# Nanobody swaps against a death-on-curing family toxin

The target is a type II toxin-antitoxin system death-on-curing family toxin from Pseudomonadota.

Target sequence: MHHKIETVEVEGNWYNTEKATDFVVSSFKELSIEEISNINKSYGGSHTLTDEIGTILANMSYRENFYDKIAVAIRDIAGRHLFNDGNKRTAQTVVEQLVNKNNMNLSPVQIRKVIDDVATGKLREIEDISRALKYEK

Starting nanobody, numbered sequentially along the chain: QVQLVESGGGLVQAGGSLRLSCTASGRLSSKYIMAWFRQAPGKEREFLATVLWGRVTFYYMDSVKGRFTISRDKGKNTVYLQMDSLKPEDTAVYYCTAGEPDGTSFAYWGQGTQVTVSS

Folding the sequences together gives this model.
Amino acid sequence: MHHKIETVEVEGNWYNTEKATDFVVSSFKELSIEEISNINKSYGGSHTLTDEIGTILANMSYRENFYDKIAVAIRDIAGRHLFNDGNKRTAQTVVEQLVNKNNMNLSPVQIRKVIDDVATGKLREIEDISRALKYEK
Amino acid sequence: QVQLVESGGGLVQAGGSLRLSCTASGRLSSKYIMAWFRQAPGKEREFLATVLWGRVTFYYMDSVKGRFTISRDKGKNTVYLQMDSLKPEDTAVYYCTAGEPDGTSFAYWGQGTQVTVSS
């Protein structure tokens, strides 16, 4: 079975390092900039933040495992107060949708607890946020 | 300091192809994330695609998936955007950008290169 690869290359990996190939496999199912923006608008946000949301997607793409990617989303949305309003609710819904799209098991209550800890500054580093998501209930 | 220069823009007929280049000067570490944005007249900037400089990890927005392909020549400090099956809706100024991992914005922007797709 072949997976369609959008583009993946790490030095010493599966394809030619001098150019991208059609054999990119995305094992992580993402949300679009529009989907994230629309989630925030539903919670009272009023800005289009295409550049900033693009940065979040890029920061997530740098991480390899699911929990690190989710930790980035929480840090960048809730911890950095990305939007003018609705940051915690936006982070909650974004993470819940990513959990569902990627067939992961992470309860809404645990997600909320971690988001609250990030928003108040109790958790700051990706490694700590990821650990809290993975191991703490 | 990183300076980015885009080139390769121009006029092309719908259905045609074009390859953009983005050459970095200065110190570009393997940690930097590079991205392509575009801005059509009267519209906000649109994030298109990203590549991690030290690895070839690519992300594409749905509007360009399957039509645009990023490649990299590490020896020339250059990222390419191959654009196929171009549509009039792809008409825009295309920007190459770069930022540090885990940053809040792309700090370095090129001057932009105009792509015009005629019907």

All structures and binding effects here are computed, and none has been measured experimentally.

## Candidate 1: L52M, D102H, T104E

Q: The starting nanobody is the first template. Its Leu52 (CDR2) rests on target Tyr62, and its Thr104 (CDR3) on target Arg80. Its Asp102 (CDR3) forms salt bridges with target Arg63 and Arg75, and backbone hydrogen bonds to target Asn59 and Arg80. With all three swapped, is predicted binding increased, decreased or unchanged?

A: Greatly decreased, with no reliable pose. Losing Asp102's charge is a plausible cause, though the swaps are not separated.

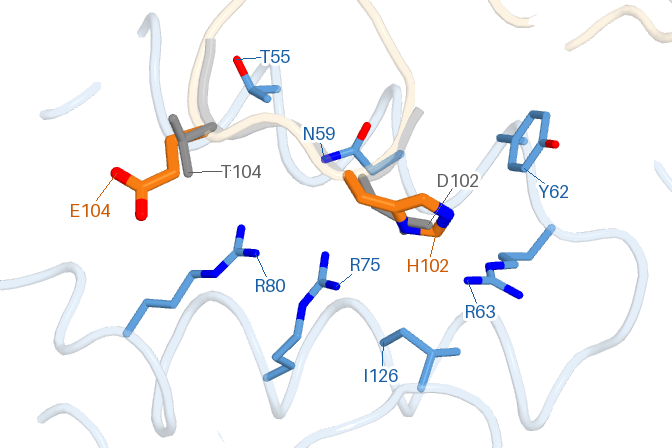
D102H and T104E near target Arg63, Arg75 and Arg80, with old side chains gray, new ones orange and target residues blue. Only one of the repeated predictions is pictured each time, with dashes for its possible hydrogen bonds; the description keeps to bonds found in a majority of the models.

## Candidate 2: D102Q

Q: Does swapping only the binder's salt-bridging Asp102, for glutamine, strengthen the predicted hold?

A: No, it gets far weaker, and the pose is uncertain. Glutamine can hydrogen-bond but is neutral, suggesting that the target's arginines favor a negative partner.

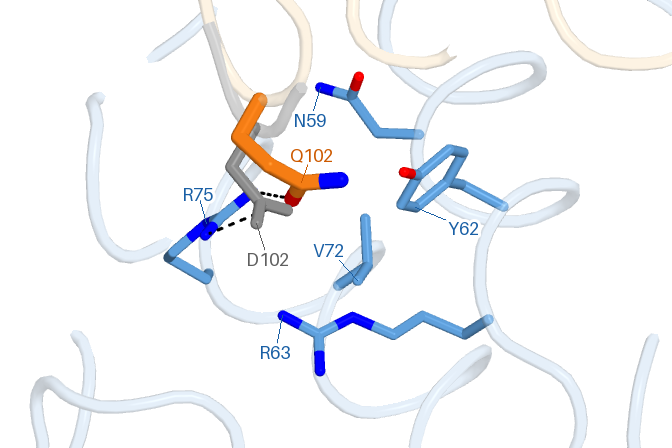
D102Q near target Asn59, Arg63 and Arg75.

## Candidate 3: G103L

Q: Binder Gly103 in CDR3 hydrogen-bonds through its backbone to target Asn59 and Arg80. Is leucine here a predicted gain, loss or neutral change?

A: A loss, without a dependable pose. A bulky side chain may crowd this closely fitted loop.

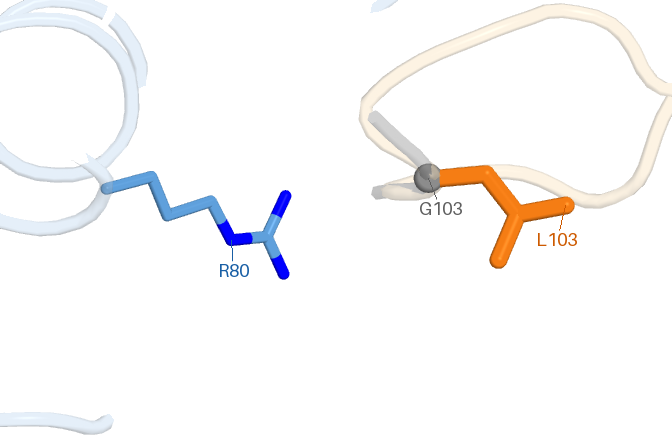
G103L beside target Arg80.

## Candidate 4: D102F

Q: Binder Asp102 pairs with target Arg63 and Arg75. Is phenylalanine tolerated without loss of predicted affinity?

A: No, the expected loss is large, and the pose is unresolved. Aromatic rings can stack against arginine, but that apparently cannot replace the salt bridges.

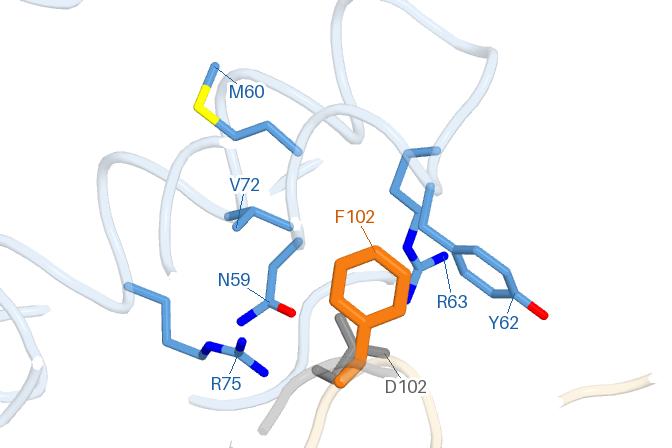
D102F near target Tyr62, Arg63 and Arg75.

## Candidate 5: T104P, S105A

Q: In the binder's CDR3, Thr104 leans on target Arg80 and Ser105 grazes target Thr55. Do these swaps increase predicted binding, decrease it or leave it unchanged?

A: They decrease it sharply, leaving no trustworthy pose. Proline restricts the backbone and may distort the loop, although it is not tested alone.

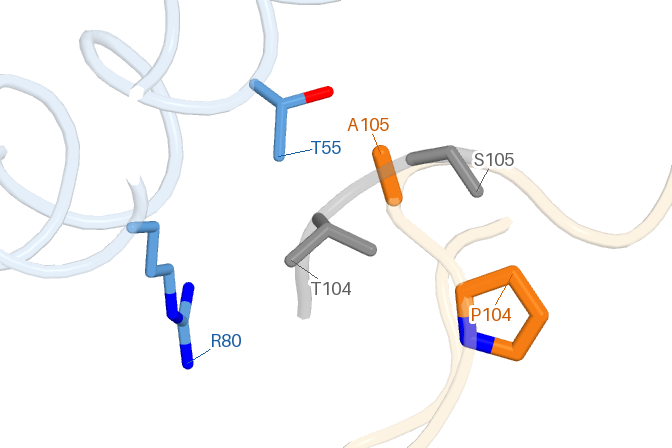
T104P and S105A laid onto the template's pose, near target Thr55 and Arg80.

## Candidate 6: Y59R, G103S

Q: Binder Tyr59 in CDR2 touches target Leu57 and hydrogen-bonds to target Glu30, while the binder's Gly103 backbone bonds to target Asn59 and Arg80. Does this pair strengthen modeled binding?

A: No, it weakens, and the placement is uncertain. Arginine's charge might sit poorly near target Lys69, but neither swap is isolated.

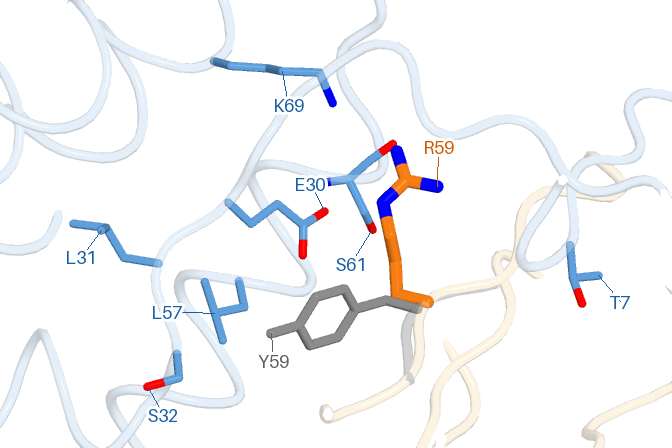
Y59R laid onto the template's pose, near target Glu30, Leu57 and Lys69.

## Candidate 7: F58I, Y59H, S105G

Q: Binder Phe58 in CDR2 contacts target Thr7, binder Tyr59 meets target Glu30 and Leu57, and binder Ser105 skims target Thr55. Is the prediction gain, loss or neutral?

A: Loss. With three swaps and no reliable pose, the cause stays open.

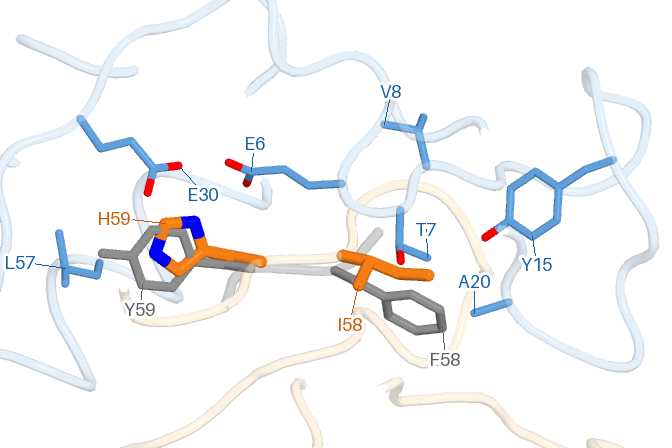
Y59H and F58I laid onto the template's pose, near target Thr7, Glu30 and Leu57.

## Candidate 8: G99M

Q: Binder Gly99 in CDR3 has no lasting target contact. Is methionine tolerated without loss of predicted affinity?

A: Yes, and predicted affinity even improves. The pose shifts, Met99 settles against target Thr55, and binder Ile33 in CDR1 gains contact with target Tyr62. The flexible, nonpolar side chain probably fills empty space against the target helix. This candidate becomes the template.

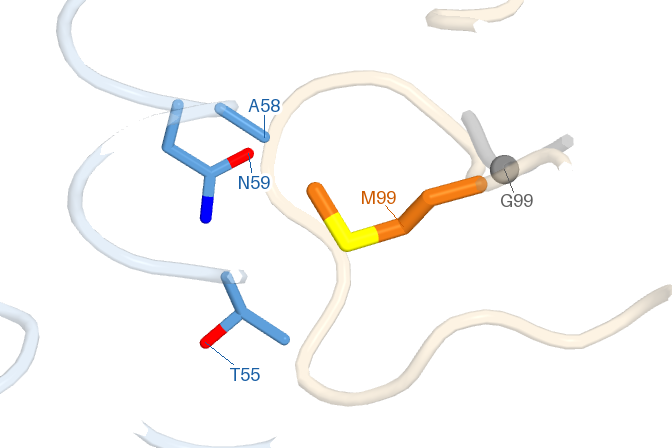
G99M near target Thr55, Ala58 and Asn59.

## Candidate 9: T57S, G103S

Q: Binder Thr57 in CDR2 lies against target Ser61, and the binder's Gly103 backbone bonds to target Asn59 and Arg80. With serine at both positions, is computed binding increased, decreased or unchanged?

A: Increased, so both swaps join the template. The pose shifts, Ser57 holds no consistent contact, and Ser103 keeps the backbone bonds. These contacts do not explain the gain, but serine evidently fits at 103, which casts suspicion on Y59R in candidate 6.

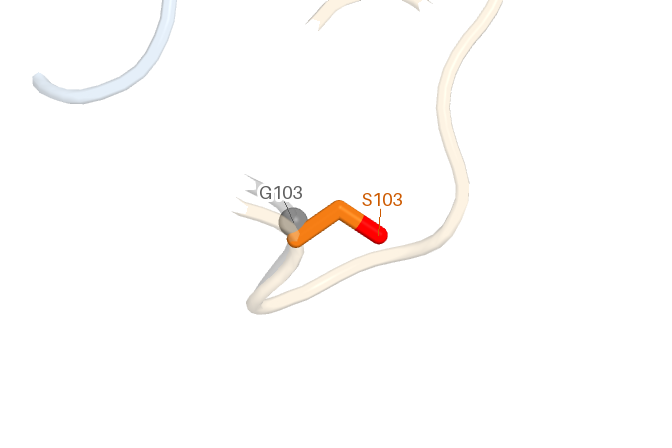
G103S, with no target residue close enough to be drawn.

## Candidate 10: L52W, M99Y, P101A

Q: Binder Leu52 and CDR3's Pro101 both touch target Tyr62, and binder Met99 touches target Thr55. Do these swaps strengthen the predicted hold?

A: No, it becomes much weaker, with no credible pose. The large rings may overfill the interface, or losing proline may loosen CDR3.

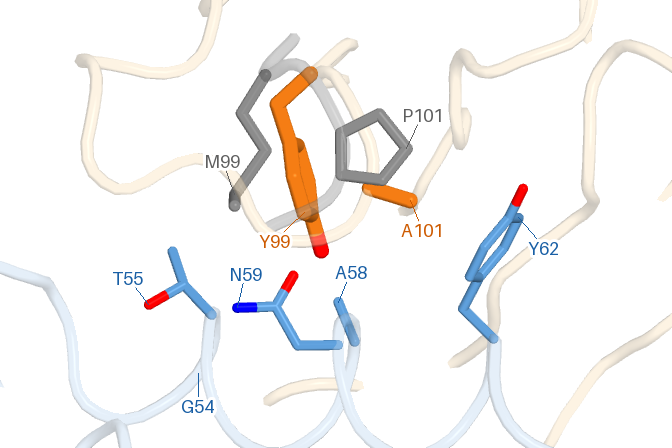
M99Y and P101A near target Thr55, Ala58 and Tyr62.

## Candidate 11: F58Y

Q: Binder Phe58 now only brushes target Glu11. Is tyrosine a predicted gain, loss or neutral change?

A: Neutral, and the template stays. Tyr58 finds no lasting partner, so its added hydroxyl seems to offer little.

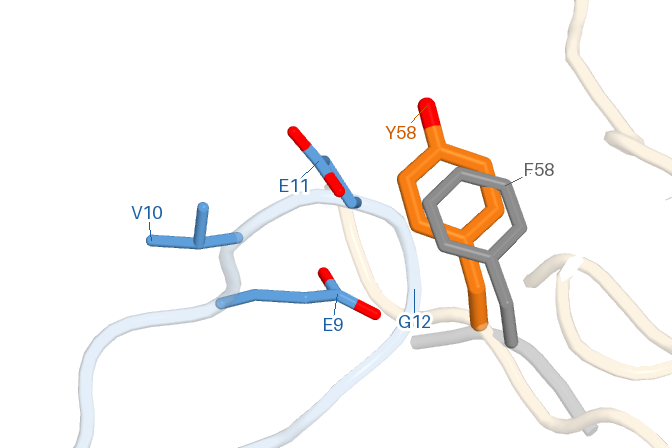
F58Y near target Val10, Glu11 and Gly12.

## Candidate 12: D102P

Q: Binder Asp102 still engages target Arg63 and Arg75 by charge, and target Asn59 and Arg80 through its backbone. Is proline tolerated without loss of predicted affinity?

A: No, predicted affinity drops steeply, and no clear pose emerges. Proline lacks both the charge and a backbone NH, so it may disrupt both kinds of bond.

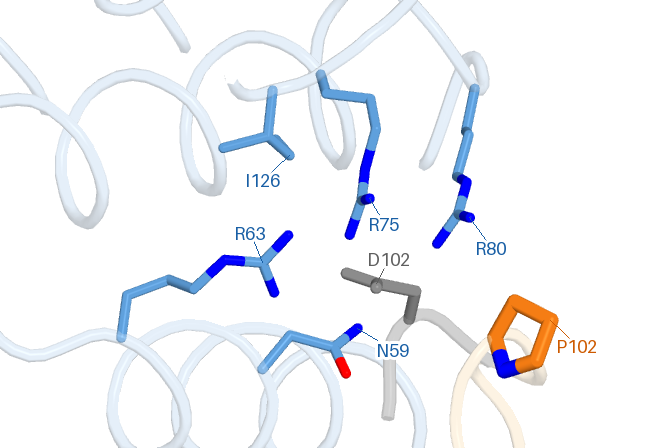
D102P laid onto the template's pose, near target Asn59, Arg63, Arg75 and Arg80.

## Candidate 13: T50V, V56G, S105A

Q: In the binder's CDR2, Thr50 grazes target Ser61 and Val56 has no regular partner. Binder Ser105 grazes target Thr55. After these swaps, is predicted binding increased, decreased or unchanged?

A: Increased, and all three enter the template. Their own contacts hardly change, but binder Tyr59 gains contact with target Trp14, and binder Met99 with target Ala58. The benefit may come indirectly from how the loops settle, with no single swap credited. Ala105's presence here points to proline as candidate 5's likelier problem.

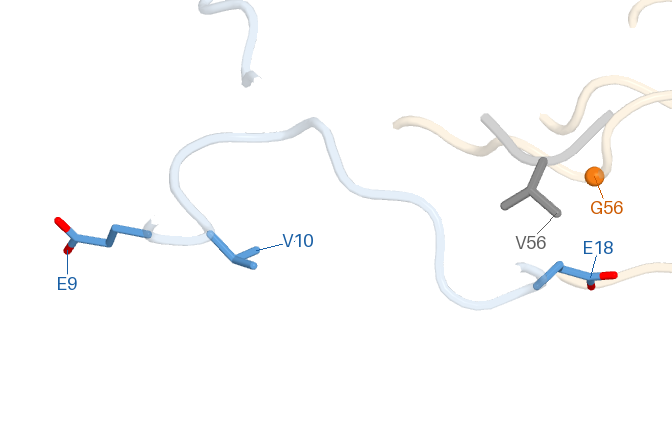
V56G near target Glu9, Val10 and Glu18.

## Candidate 14: G56N, D102Y

Q: Binder Gly56 has no stable target contact, while binder Asp102 pairs with target Arg63 and Arg75. Do these swaps strengthen modeled binding?

A: No, it weakens greatly, and the pose is unreliable. Asn56 may contribute, but the result matches every other removal of Asp102.

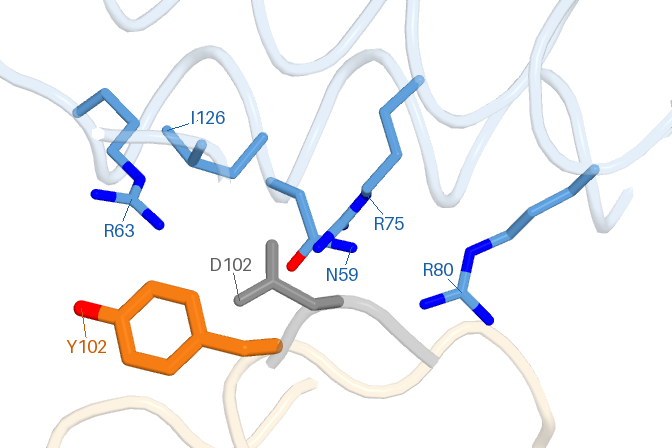
D102Y near target Arg63, Arg75 and Arg80.

## Candidate 15: S57T, Y59A

Q: Binder Ser57 now hydrogen-bonds to target Asn16. Binder Tyr59 rests on target Trp14 and Ser61 and hydrogen-bonds to Ser61's backbone. Is this pair a predicted gain, loss or neutral change?

A: Neutral, so neither is kept. Thr57 loses the bond, and Ala59 only skims target Glu30 and Ser61. The pose shifts and binder Phe58 reaches target Val25, which may compensate.

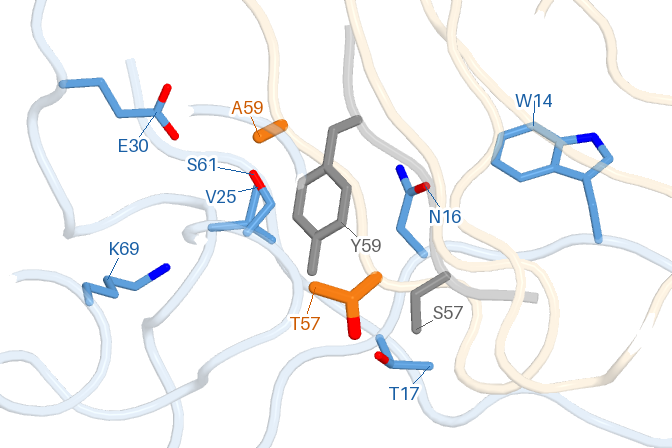
Y59A and S57T near target Trp14, Asn16, Glu30 and Ser61.

## Candidate 16: R55K, T104S, F106Q

Q: Binder Arg55 in CDR2 forms a salt bridge with target Glu64 and hydrogen-bonds to target Tyr62's backbone. In the binder's CDR3, Thr104 touches target Arg80, and Phe106 covers target Gly54, Thr55 and Ala58. Are these swaps tolerated without loss of predicted affinity?

A: No, the predicted loss is large. Lys55 holds no partner, while Ser104 and Gln106 only brush target Arg80 and Asp51, respectively. The pose shifts, and the framework trades contacts: binder Phe37, for example, moves from target Asp51 to Gly54. Losing the ring's nonpolar cover or arginine's bonds could each be responsible.

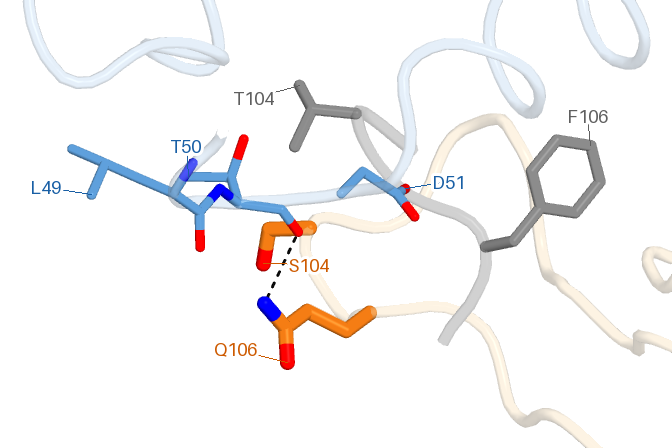
F106Q and T104S near target Leu49, Thr50 and Asp51, with the old binder laid onto the new pose.

## Candidate 17: Y59F

Q: Binder Tyr59 touches target Trp14 and hydrogen-bonds to target Ser61's backbone. Without its hydroxyl, is predicted binding increased, decreased or unchanged?

A: Essentially unchanged, and the template stays. Phe59 lies against target Leu57 and Ser61, so the hydrogen bond appears dispensable.

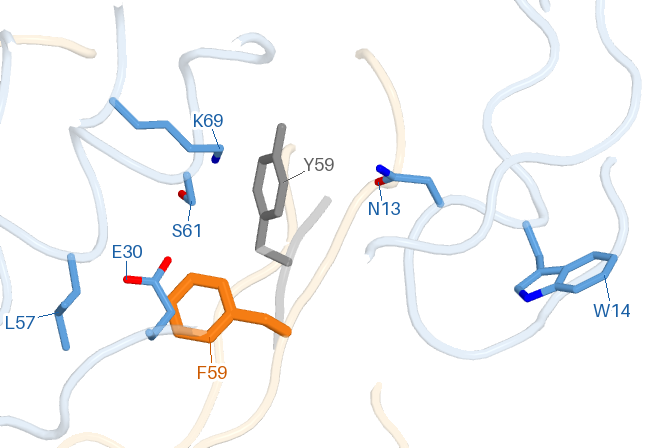
Y59F near target Trp14, Leu57 and Ser61.

## The final design and what the target wants

Candidate 13 is the best overall, carrying T50V, V56G, T57S, G99M, G103S and S105A. It is predicted to bind far better than the starting nanobody, with a confidently modeled interface.

Final sequence: QVQLVESGGGLVQAGGSLRLSCTASGRLSSKYIMAWFRQAPGKEREFLAVVLWGRGSFYYMDSVKGRFTISRDKGKNTVYLQMDSLKPEDTAVYYCTAMEPDSTAFAYWGQGTQVTVSS

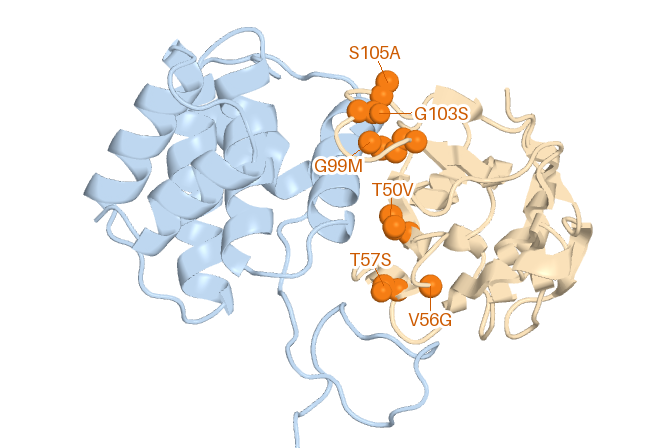
The final complex, with the target pale blue, the binder pale orange and side chains that differ from the start as orange spheres.

Above all, the predictions favor aspartate at binder position 102, facing target Arg63 and Arg75. Glutamine, phenylalanine and proline each bring a large predicted loss on their own. Next door, position 103 suits a small residue, glycine or serine, with its backbone bonded to target Asn59.

Along the target helix bearing Gly54, Thr55 and Ala58, the models favor nonpolar cover from binder Met99 and Phe106. G99M is the only gain traced to a single swap. Binder Ile33, Leu52 and Pro101 gather around target Tyr62, binder Arg55 pairs with target Glu64, and binder Thr104 rests on target Arg80. The framework adds Phe37 and Trp109 against target Asp51. Keeping these surrounding contacts looks prudent, though none is tested individually.

Binder positions 57 to 59 appear more forgiving, accepting tyrosine at 58, phenylalanine at 59, or Thr57 together with Ala59. The predictions argue against removing the charge at 102 or placing leucine at 103. On weaker evidence from combined swaps, they also disfavor proline at 104, large rings at 52 and 99, arginine or histidine at 59, and glutamine at 106.